# Reading a nanobody interface, one variant at a time

The target is an acylphosphatase-like domain-containing protein from Bacteroidota, possibly just one domain of it: MTTCSMITFHRATYDDGFGFACMQAAYKLGICGRMDYSPFQGVTILAEGEEDNLSAFIDWIIQHAGYINHFSNQQLNRQPFNYKEFDIYRHTA

The starting binder is a 120-residue nanobody (VHH): QVQLQESGGGLVQAGGSLRLSCAASGSDVSDYNMGWYRQAPGKEREFVAGITTTGIINYADSVKGRFTISRDNDTVYLQMNSLKPEDTAVYYCAAELPLTPERTERYYYWGQGTQVTVSS

Folding the sequences together gives this model.
């Protein structure tokens, strides 16, 4: 059963390869979605996959993000987004 | 959907202070994260400070401890203390319509900018 989550948190830096590592973890667990960086909101991840694998992906994030603030995981009551892969989006002004 | 009007820029000596204001108007102003970017000549626009709809505040490392952002309903303020010549830039108010479970695209709206010039 595919479940969807919106995961948000603040992180001090993106220069340490966390985004790429997160994408690799998502691929290993069959998680599709997107990771967005906003200077206002911090990290927002829209993620979908098999329930146990999504839970494992969220655990991976908590273990590997280092120091983070304002962590939130919201399981969404909706149809899957139908992402084909896991991509990283950065906003530059 | 939202209109932004900045004020408070000007010329100030190094070590001085300025307070910028940004008034937001339009529909659903309370849904927007708000803050400030700046752009110096020949440089890319960079994030300065932001405050979310839930009150979370972030600063660029270059301004931490010197600048303070605050928000009063539809107006956001930037108190700039201990100003340096390197702070010289056009300061833009920005409004971000963030991702939510229902909105999977992020949108930005910008003011026209206000000039801040810090003389040595």
């Amino acid at each position: 059963m595919t479940t969807c989550s919106m995961i948000t948190f603040h992180r001090a830096t993106y220069d340490d390869g966390f985004g790429f590592a997160c994408m690799q973890a998502a691929y290993k667990l069959g998680i599709c979605g997107r990771m967005d960086y906003s200077p206002f909101q911090g990290v927002t991840i829209l993620a979908e996959g098999e329930e146990d694998n999504l839970s494992a992906f969220i655990d991976w994030i908590i273990q590997h993000a280092g120091y983070i603030n304002h962590f939130s995981n919201q399981q969404l009551n909706r149809q899957p987004f139908n992402y084909k892969e896991f991509d990283i989006y950065r906003h530059t002004a | 959907q939202v209109q932004l009007q900045e004020s408070g820029g000007g010329l100030v000596q190094a070590g001085g202070s300025l307070r910028l204001s940004c008034a937001a108007s339009g529909s659903d102003v309370s849904d927007y994260n708000m803050g400030w970017y700046r752009q110096a000549p020949g440089k890319e626009r960079e994030f300065v400070a932001g405050i979310t709809t839930t009150g979370i505040i972030n600063y660029a490392d270059s301004v931490k401890g010197r600048f303070t952002i605050s928000r009063d309903n539809d107006t956001v303020y930037l108190q700039m203390n201990s100003l340096k010549p390197e702070d010289t830039a056009v300061y833009y108010c920005a409004a971000e319509l963030p991702l939510t479970p229902e909105r999977t695209e992020r949108y930005y709206y910008w003011g026209q900018g206000t000039q801040v010039t810090v003389s040595s």

The site spans strands and loops. The binder's CDR3 lies across the target's strand residues M6, R34, D36, T44 and L46, reaching target L76 and F81 in the loops. Another target loop, carrying S38, P39, F40 and Q41, meets all three CDRs and the framework. Target H10, H70, H91 and A93 supply further contacts.

Every structure and binding effect described here comes from computation rather than measurement. Each variant is built on and compared with the parent sequence, meaning the best design so far. Numbering is sequential along each chain, not by an antibody scheme, and residues belong to the binder unless marked as the target's.

## CDR3 against the strands and loops

What does R106F do in CDR3?

Result: Predicted affinity increases. R106 packs against target D36 and S38 and hydrogen-bonds to the backbone of target Y37. F106 gives up the D36 contact and the hydrogen bond, and lies against target S38 and H91. Three other contacts appear: A94 with target F40, P98 with target Q41, and L99 with target R34. A flat ring may suit this surface better than a flexible, charged chain that is costly to shield from water. R106F enters the parent sequence.

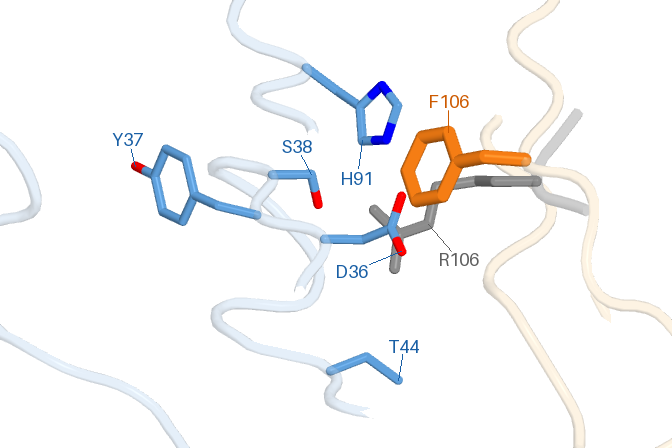
R106F near target D36, Y37, S38 and H91, with the old side chain in gray, the new one in orange and target residues in blue. Throughout, dashed lines are the polar contacts of just the one model drawn; the text counts only contacts that most of the models share.

How does T104L fare, two residues earlier?

Result: Predicted affinity is essentially unchanged. Like threonine, leucine packs on target F81 and makes a backbone hydrogen bond to target R34. However, it loses contact with target L46, and L99 loses target T44. The larger hydrophobic side chain finds no extra packing, and T104 stays.

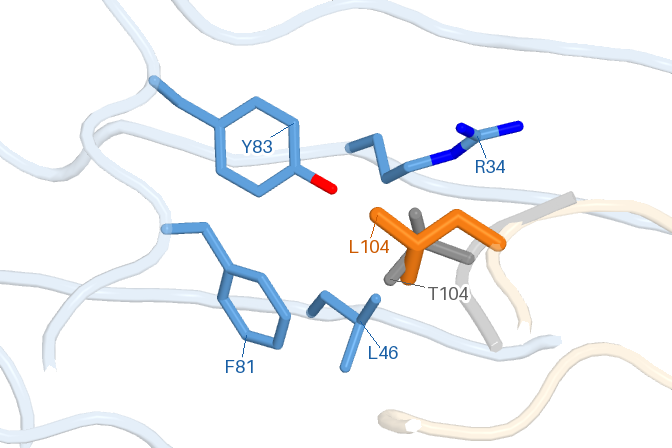
T104L with target R34, L46, F81 and Y83.

## CDR1 beside target F40

What happens with G35L, at the end of CDR1?

Result: Predicted affinity decreases sharply. G35 only grazes target F40, and the leucine variant cannot be placed on the target with confidence. There are no new contacts to inspect, but one possibility is that glycine leaves room that the F40 ring needs. The parent sequence keeps G35.

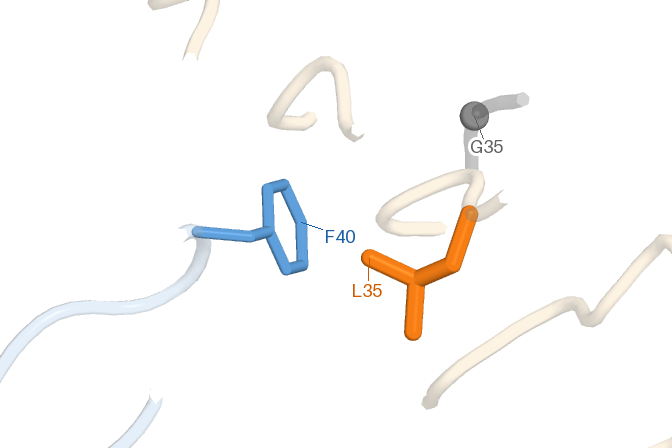
G35L beside target F40.

What about N33R, in the same loop?

Result: Here too, the decrease in predicted affinity is large. N33 packs on target F40 and hydrogen-bonds to target Q41, while the arginine variant yields no reliable model of the complex. A short, neutral amide may fit where a long, charged side chain cannot. N33 is retained.

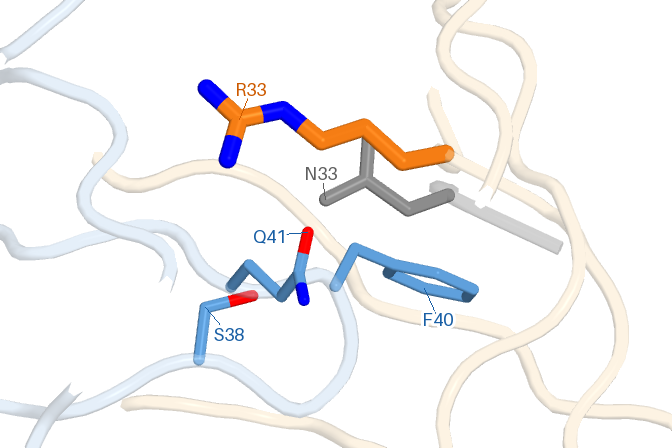
N33R with target S38, F40 and Q41.

## The middle of CDR3 and its flanks

How does the middle of CDR3 respond to P101W?

Result: Predicted affinity decreases. P101 rests on the hydrophobic target residues M6 and L76, and its backbone hydrogen-bonds to target R78. Tryptophan keeps both packing contacts, but packs against R78 in place of that bond. T104 also loses its backbone hydrogen bond to target R34. The bulky indole may shift the loop enough to spoil these bonds, so proline stays.

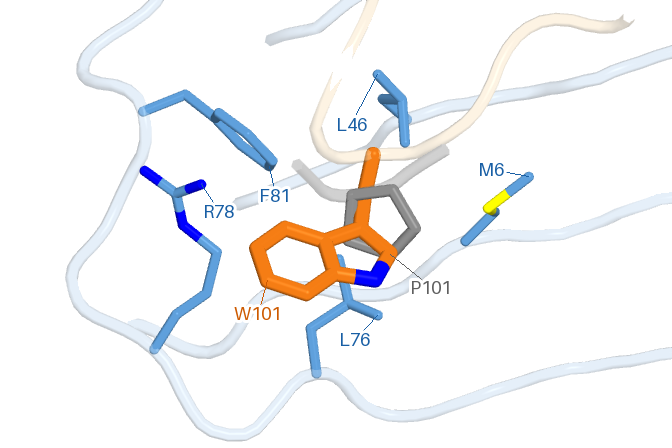
P101W among target M6, L46, L76, R78 and F81.

What comes of P101F together with Y108Q, near the end of CDR3?

Result: The pair leaves predicted affinity about level. F101 preserves the packing on target M6 and L76 and the bond to target R78, and also reaches target Q74. Q108 loses the tyrosine's hydrogen bond to the backbone of target H91 and finds no lasting partner. P98 loses target Q41, and L99 loses target R34. The substitutions could each be neutral or could cancel out, and neither is carried forward.

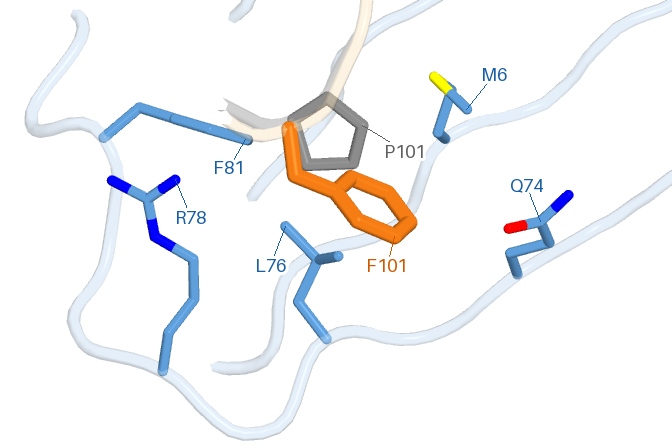
P101F with target M6, Q74, L76, R78 and F81.

What is the effect of pairing L99I with R103N, both in CDR3?

Result: The variant shows an increase in predicted affinity. L99 packs on target R34, D36, T44 and L46. I99 keeps only D36 and T44, but adds a backbone hydrogen bond to target Q41. Position 103 has no persistent contact as either residue.

The neighbors rearrange too. P101 gains target L46 and F81, while P98 loses target Q41. T104 lets go of target L46 and bonds to target R34 through its side chain in place of its backbone. Isoleucine branches close to the main chain and may seat the loop differently, though this variant cannot separate that effect from the removal of a positive charge. Both substitutions join the parent sequence.

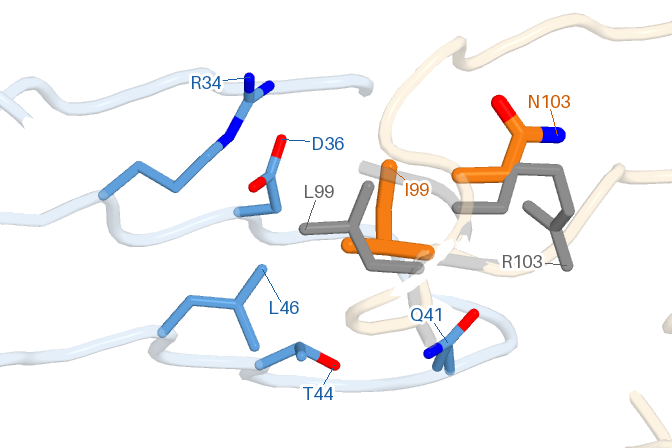
L99I and R103N with target R34, D36, Q41, T44 and L46.

How do T100S and F106P perform together in this loop?

Result: Predicted affinity decreases steeply. T100 just brushes target L46, and serine is similarly marginal against target M6 and L46. P106 keeps target H91 but loses the phenylalanine's contact with target S38. A94 loses target F40 and P101 loses target L46, although T104 regains its backbone bond to target R34. Proline may distort the loop while covering less surface, but serine could share the blame. Neither is kept.

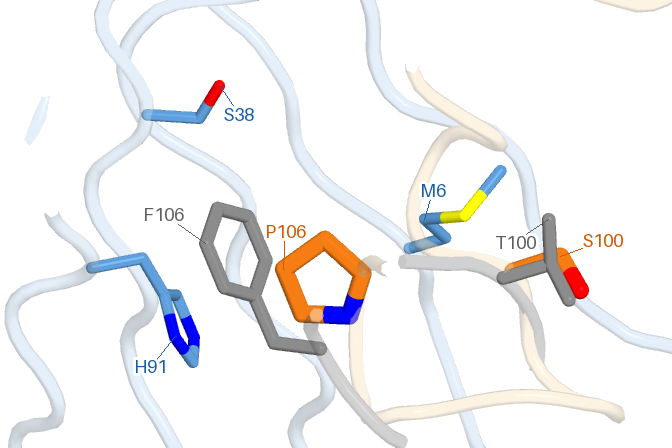
F106P and T100S with target M6, S38 and H91.

What follows from T52L in CDR2, combined with P101E?

Result: Predicted affinity decreases. L52 turns the threonine's faint contact with target F40 and Q41 into real packing. E101 holds on to target L76 and F81, but loses target M6 and L46 and the backbone bond to target R78. In CDR2, I56 loses target H10, and N58 loses a hydrogen bond to the backbone of target P39. A carboxylate on a hydrophobic patch is a plausible cause, although it is not tested alone. The parent sequence stands.

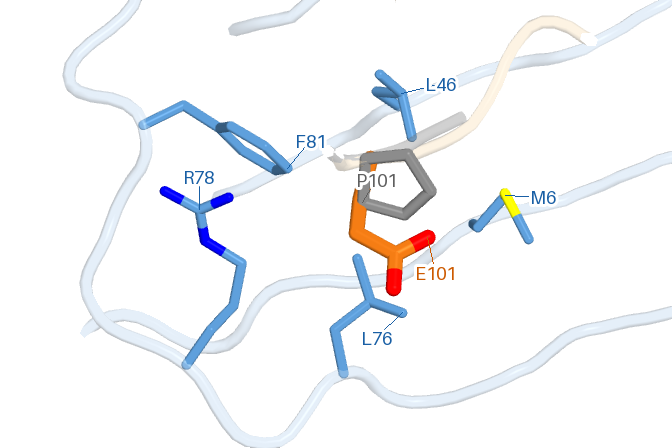
P101E with target M6, L46, L76, R78 and F81.

What does Y108L do near the end of CDR3?

Result: Predicted affinity increases. Y108 packs on target F40 and hydrogen-bonds to the backbone of target H91, whereas leucine merely skims target P39. The gains lie elsewhere: framework Y37 packs on target P39, and E96 forms hydrogen bonds to the backbone of target F40 and Q41. Meanwhile, F47 and N58 lose their contacts with target P39, and I56 loses target H10.

Leucine may let this target loop settle against E96. Smaller size alone is not an established explanation, since the variant containing Y108Q shows no predicted gain. Y108L is carried forward.

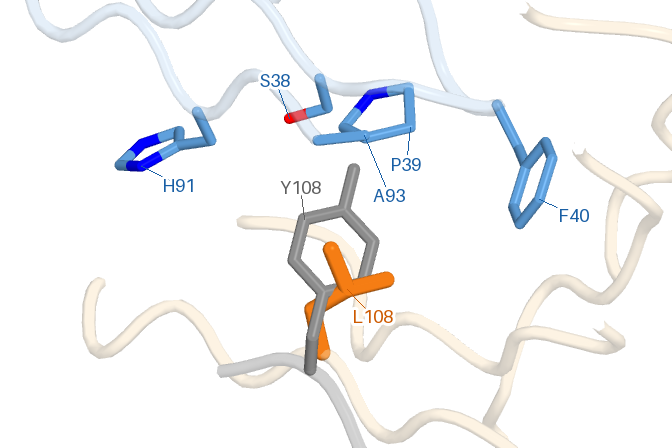
Y108L with target S38, P39, F40, H91 and A93.

## Around target F40 and the neighboring strands

How does T52M fare in CDR2?

Result: Predicted affinity holds roughly steady. Methionine packs on target F40 and Q41, which threonine hardly reaches. Y37 gains a hydrogen bond to the backbone of target P39, R45 meets target A93, and I99 meets target L46, but N33 loses target F40. More contacts need not mean tighter predicted binding, and T52 stays. This tolerance of a larger hydrophobic residue also points tentatively to P101E as the problem in the T52L pair.

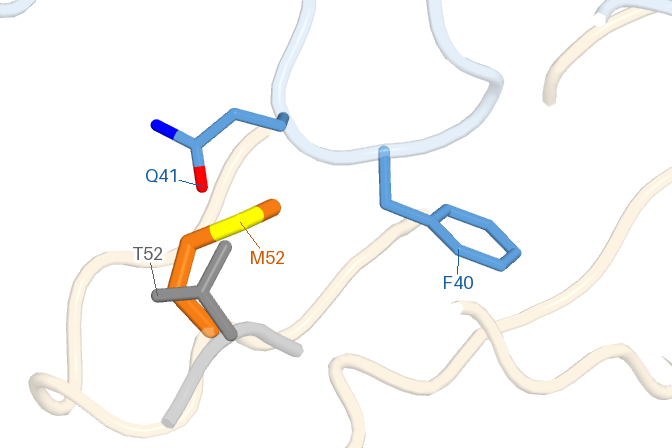
T52M beside target F40 and Q41.

What happens with M34Y in CDR1?

Result: There is no appreciable change in predicted affinity. Both side chains have only glancing contact with target F40. This position usually points into a nanobody's core, which may explain why the interface is unaffected. M34 remains.

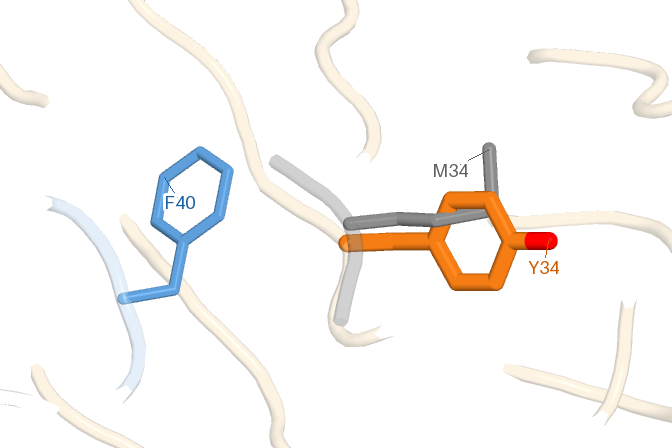
M34Y near target F40.

What about G35K in CDR1 with P101V in CDR3?

Result: A large decrease in predicted affinity follows. In the parent sequence, G35 lies at the edge of target F40, while P101 packs on target M6, L46, L76 and F81 and bonds to target R78. The variant has no dependable bound arrangement. Given G35L, crowding by lysine is a reasonable suspect, but valine's share is unknown. Both substitutions are dropped.

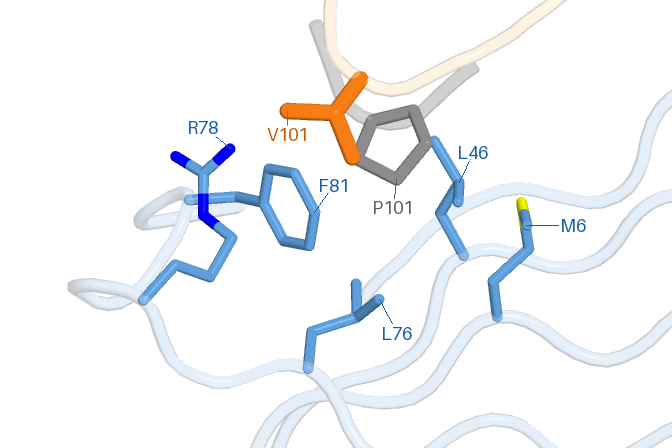
P101V with target M6, L46, L76, R78 and F81, shown with the variant laid onto the parent sequence's pose.

What does A94G do at the start of CDR3?

Result: Predicted affinity stays about the same. Removing the methyl group leaves only a trace of the packing on target F40. N33 also loses F40, and F106 loses target P39. In exchange, Y37 hydrogen-bonds to the backbone of target P39, E96 bonds to target S38, and I99 reaches target L46. These shifts may offset one another, and A94 is retained.

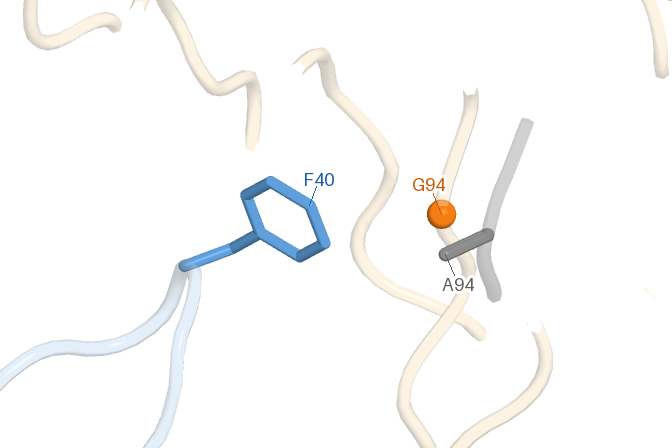
A94G beside target F40.

What happens when I99L restores the original residue in CDR3?

Result: Predicted affinity decreases substantially. Leucine keeps the isoleucine's packing on target D36 and T44 and adds target L46, while R45 gains target A93. However, P101 loses target L46, and T104 stops packing on target R34. Leucine may take up L46 at proline's expense, although these modest shifts do not fully explain so large an effect.

Because N103 is still present, this variant isolates position 99 and supports isoleucine as a contributor to the earlier paired gain. I99 stays.

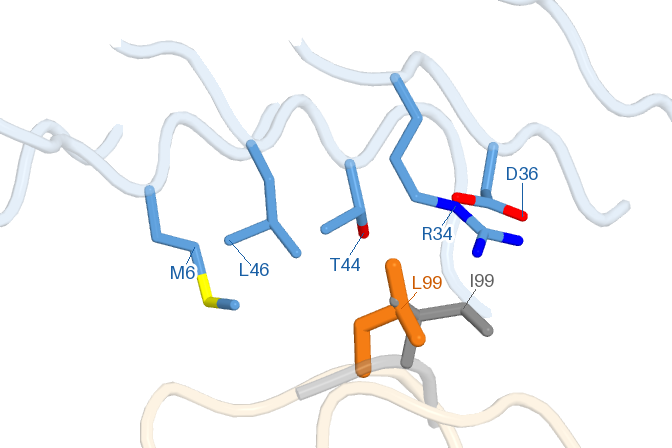
I99L with target M6, R34, D36, T44 and L46.

How does CDR1 respond to G35F?

Result: The decrease in predicted affinity is severe. Phenylalanine does pack on target F40, which glycine scarcely touches, and L108 gains target A93. But N33 and A94 both lose F40, and Y37 loses target P39. The new ring appears to push the target loop away from its other partners, consistent with crowding in the leucine and lysine variants. G35 is kept.

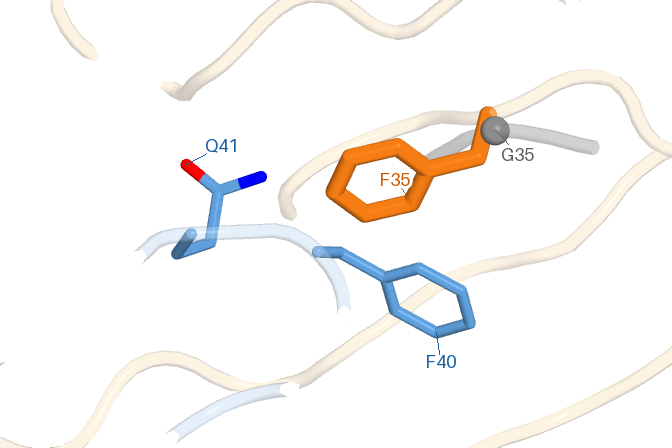
G35F with target F40 and Q41.

## The resulting complex

The best design carries L99I, R103N, R106F and Y108L, all in CDR3. Its modelled interface is confident, and its predicted affinity is far higher than that of the starting binder.

Its sequence is: QVQLQESGGGLVQAGGSLRLSCAASGSDVSDYNMGWYRQAPGKEREFVAGITTTGIINYADSVKGRFTISRDNDTVYLQMNSLKPEDTAVYYCAAELPITPENTEFYLYWGQGTQVTVSS

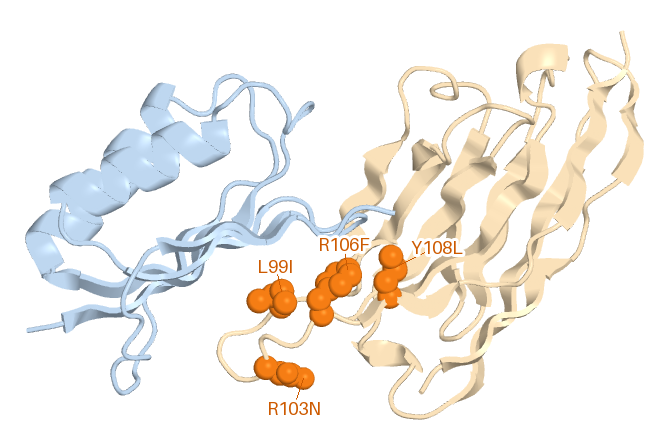
The whole final complex, with the target in pale blue, the binder in pale orange and the side chains that differ from the start as orange spheres.

## What this target wants

The predictions favor a binder that surrounds target F40 without crowding it. N33, Y37, F47, A94 and E96 pack around the ring, with glycine at 35 apparently leaving room. Polar groups secure the same loop: N33 bonds to target Q41, and E96 to the backbone of target F40 and Q41. At the margins, I56 meets target H70, N58 meets target H10, and W110 meets target A93.

Along CDR3, shape appears to matter as much as hydrophobicity. The predictions favor isoleucine over leucine at 99, against target D36 and T44, and a compact proline at 101 on the patch formed by target M6, L46, L76 and F81. Phenylalanine may be tolerated at 101, though it is tested only in a pair. Phenylalanine is preferred to arginine at 106, beside target P39 and H91, and leucine to tyrosine at 108. T104 bonds to target R34 but tolerates leucine where tested, and N103 has no demonstrated benefit of its own.

The substitutions tried alone at 34, 52 and 94 make little predicted difference. The models argue against large side chains at 35, arginine at 33 and tryptophan at 101. Less certainly, because the evidence comes from pairs, they also disfavor glutamate at 101 and proline at 106.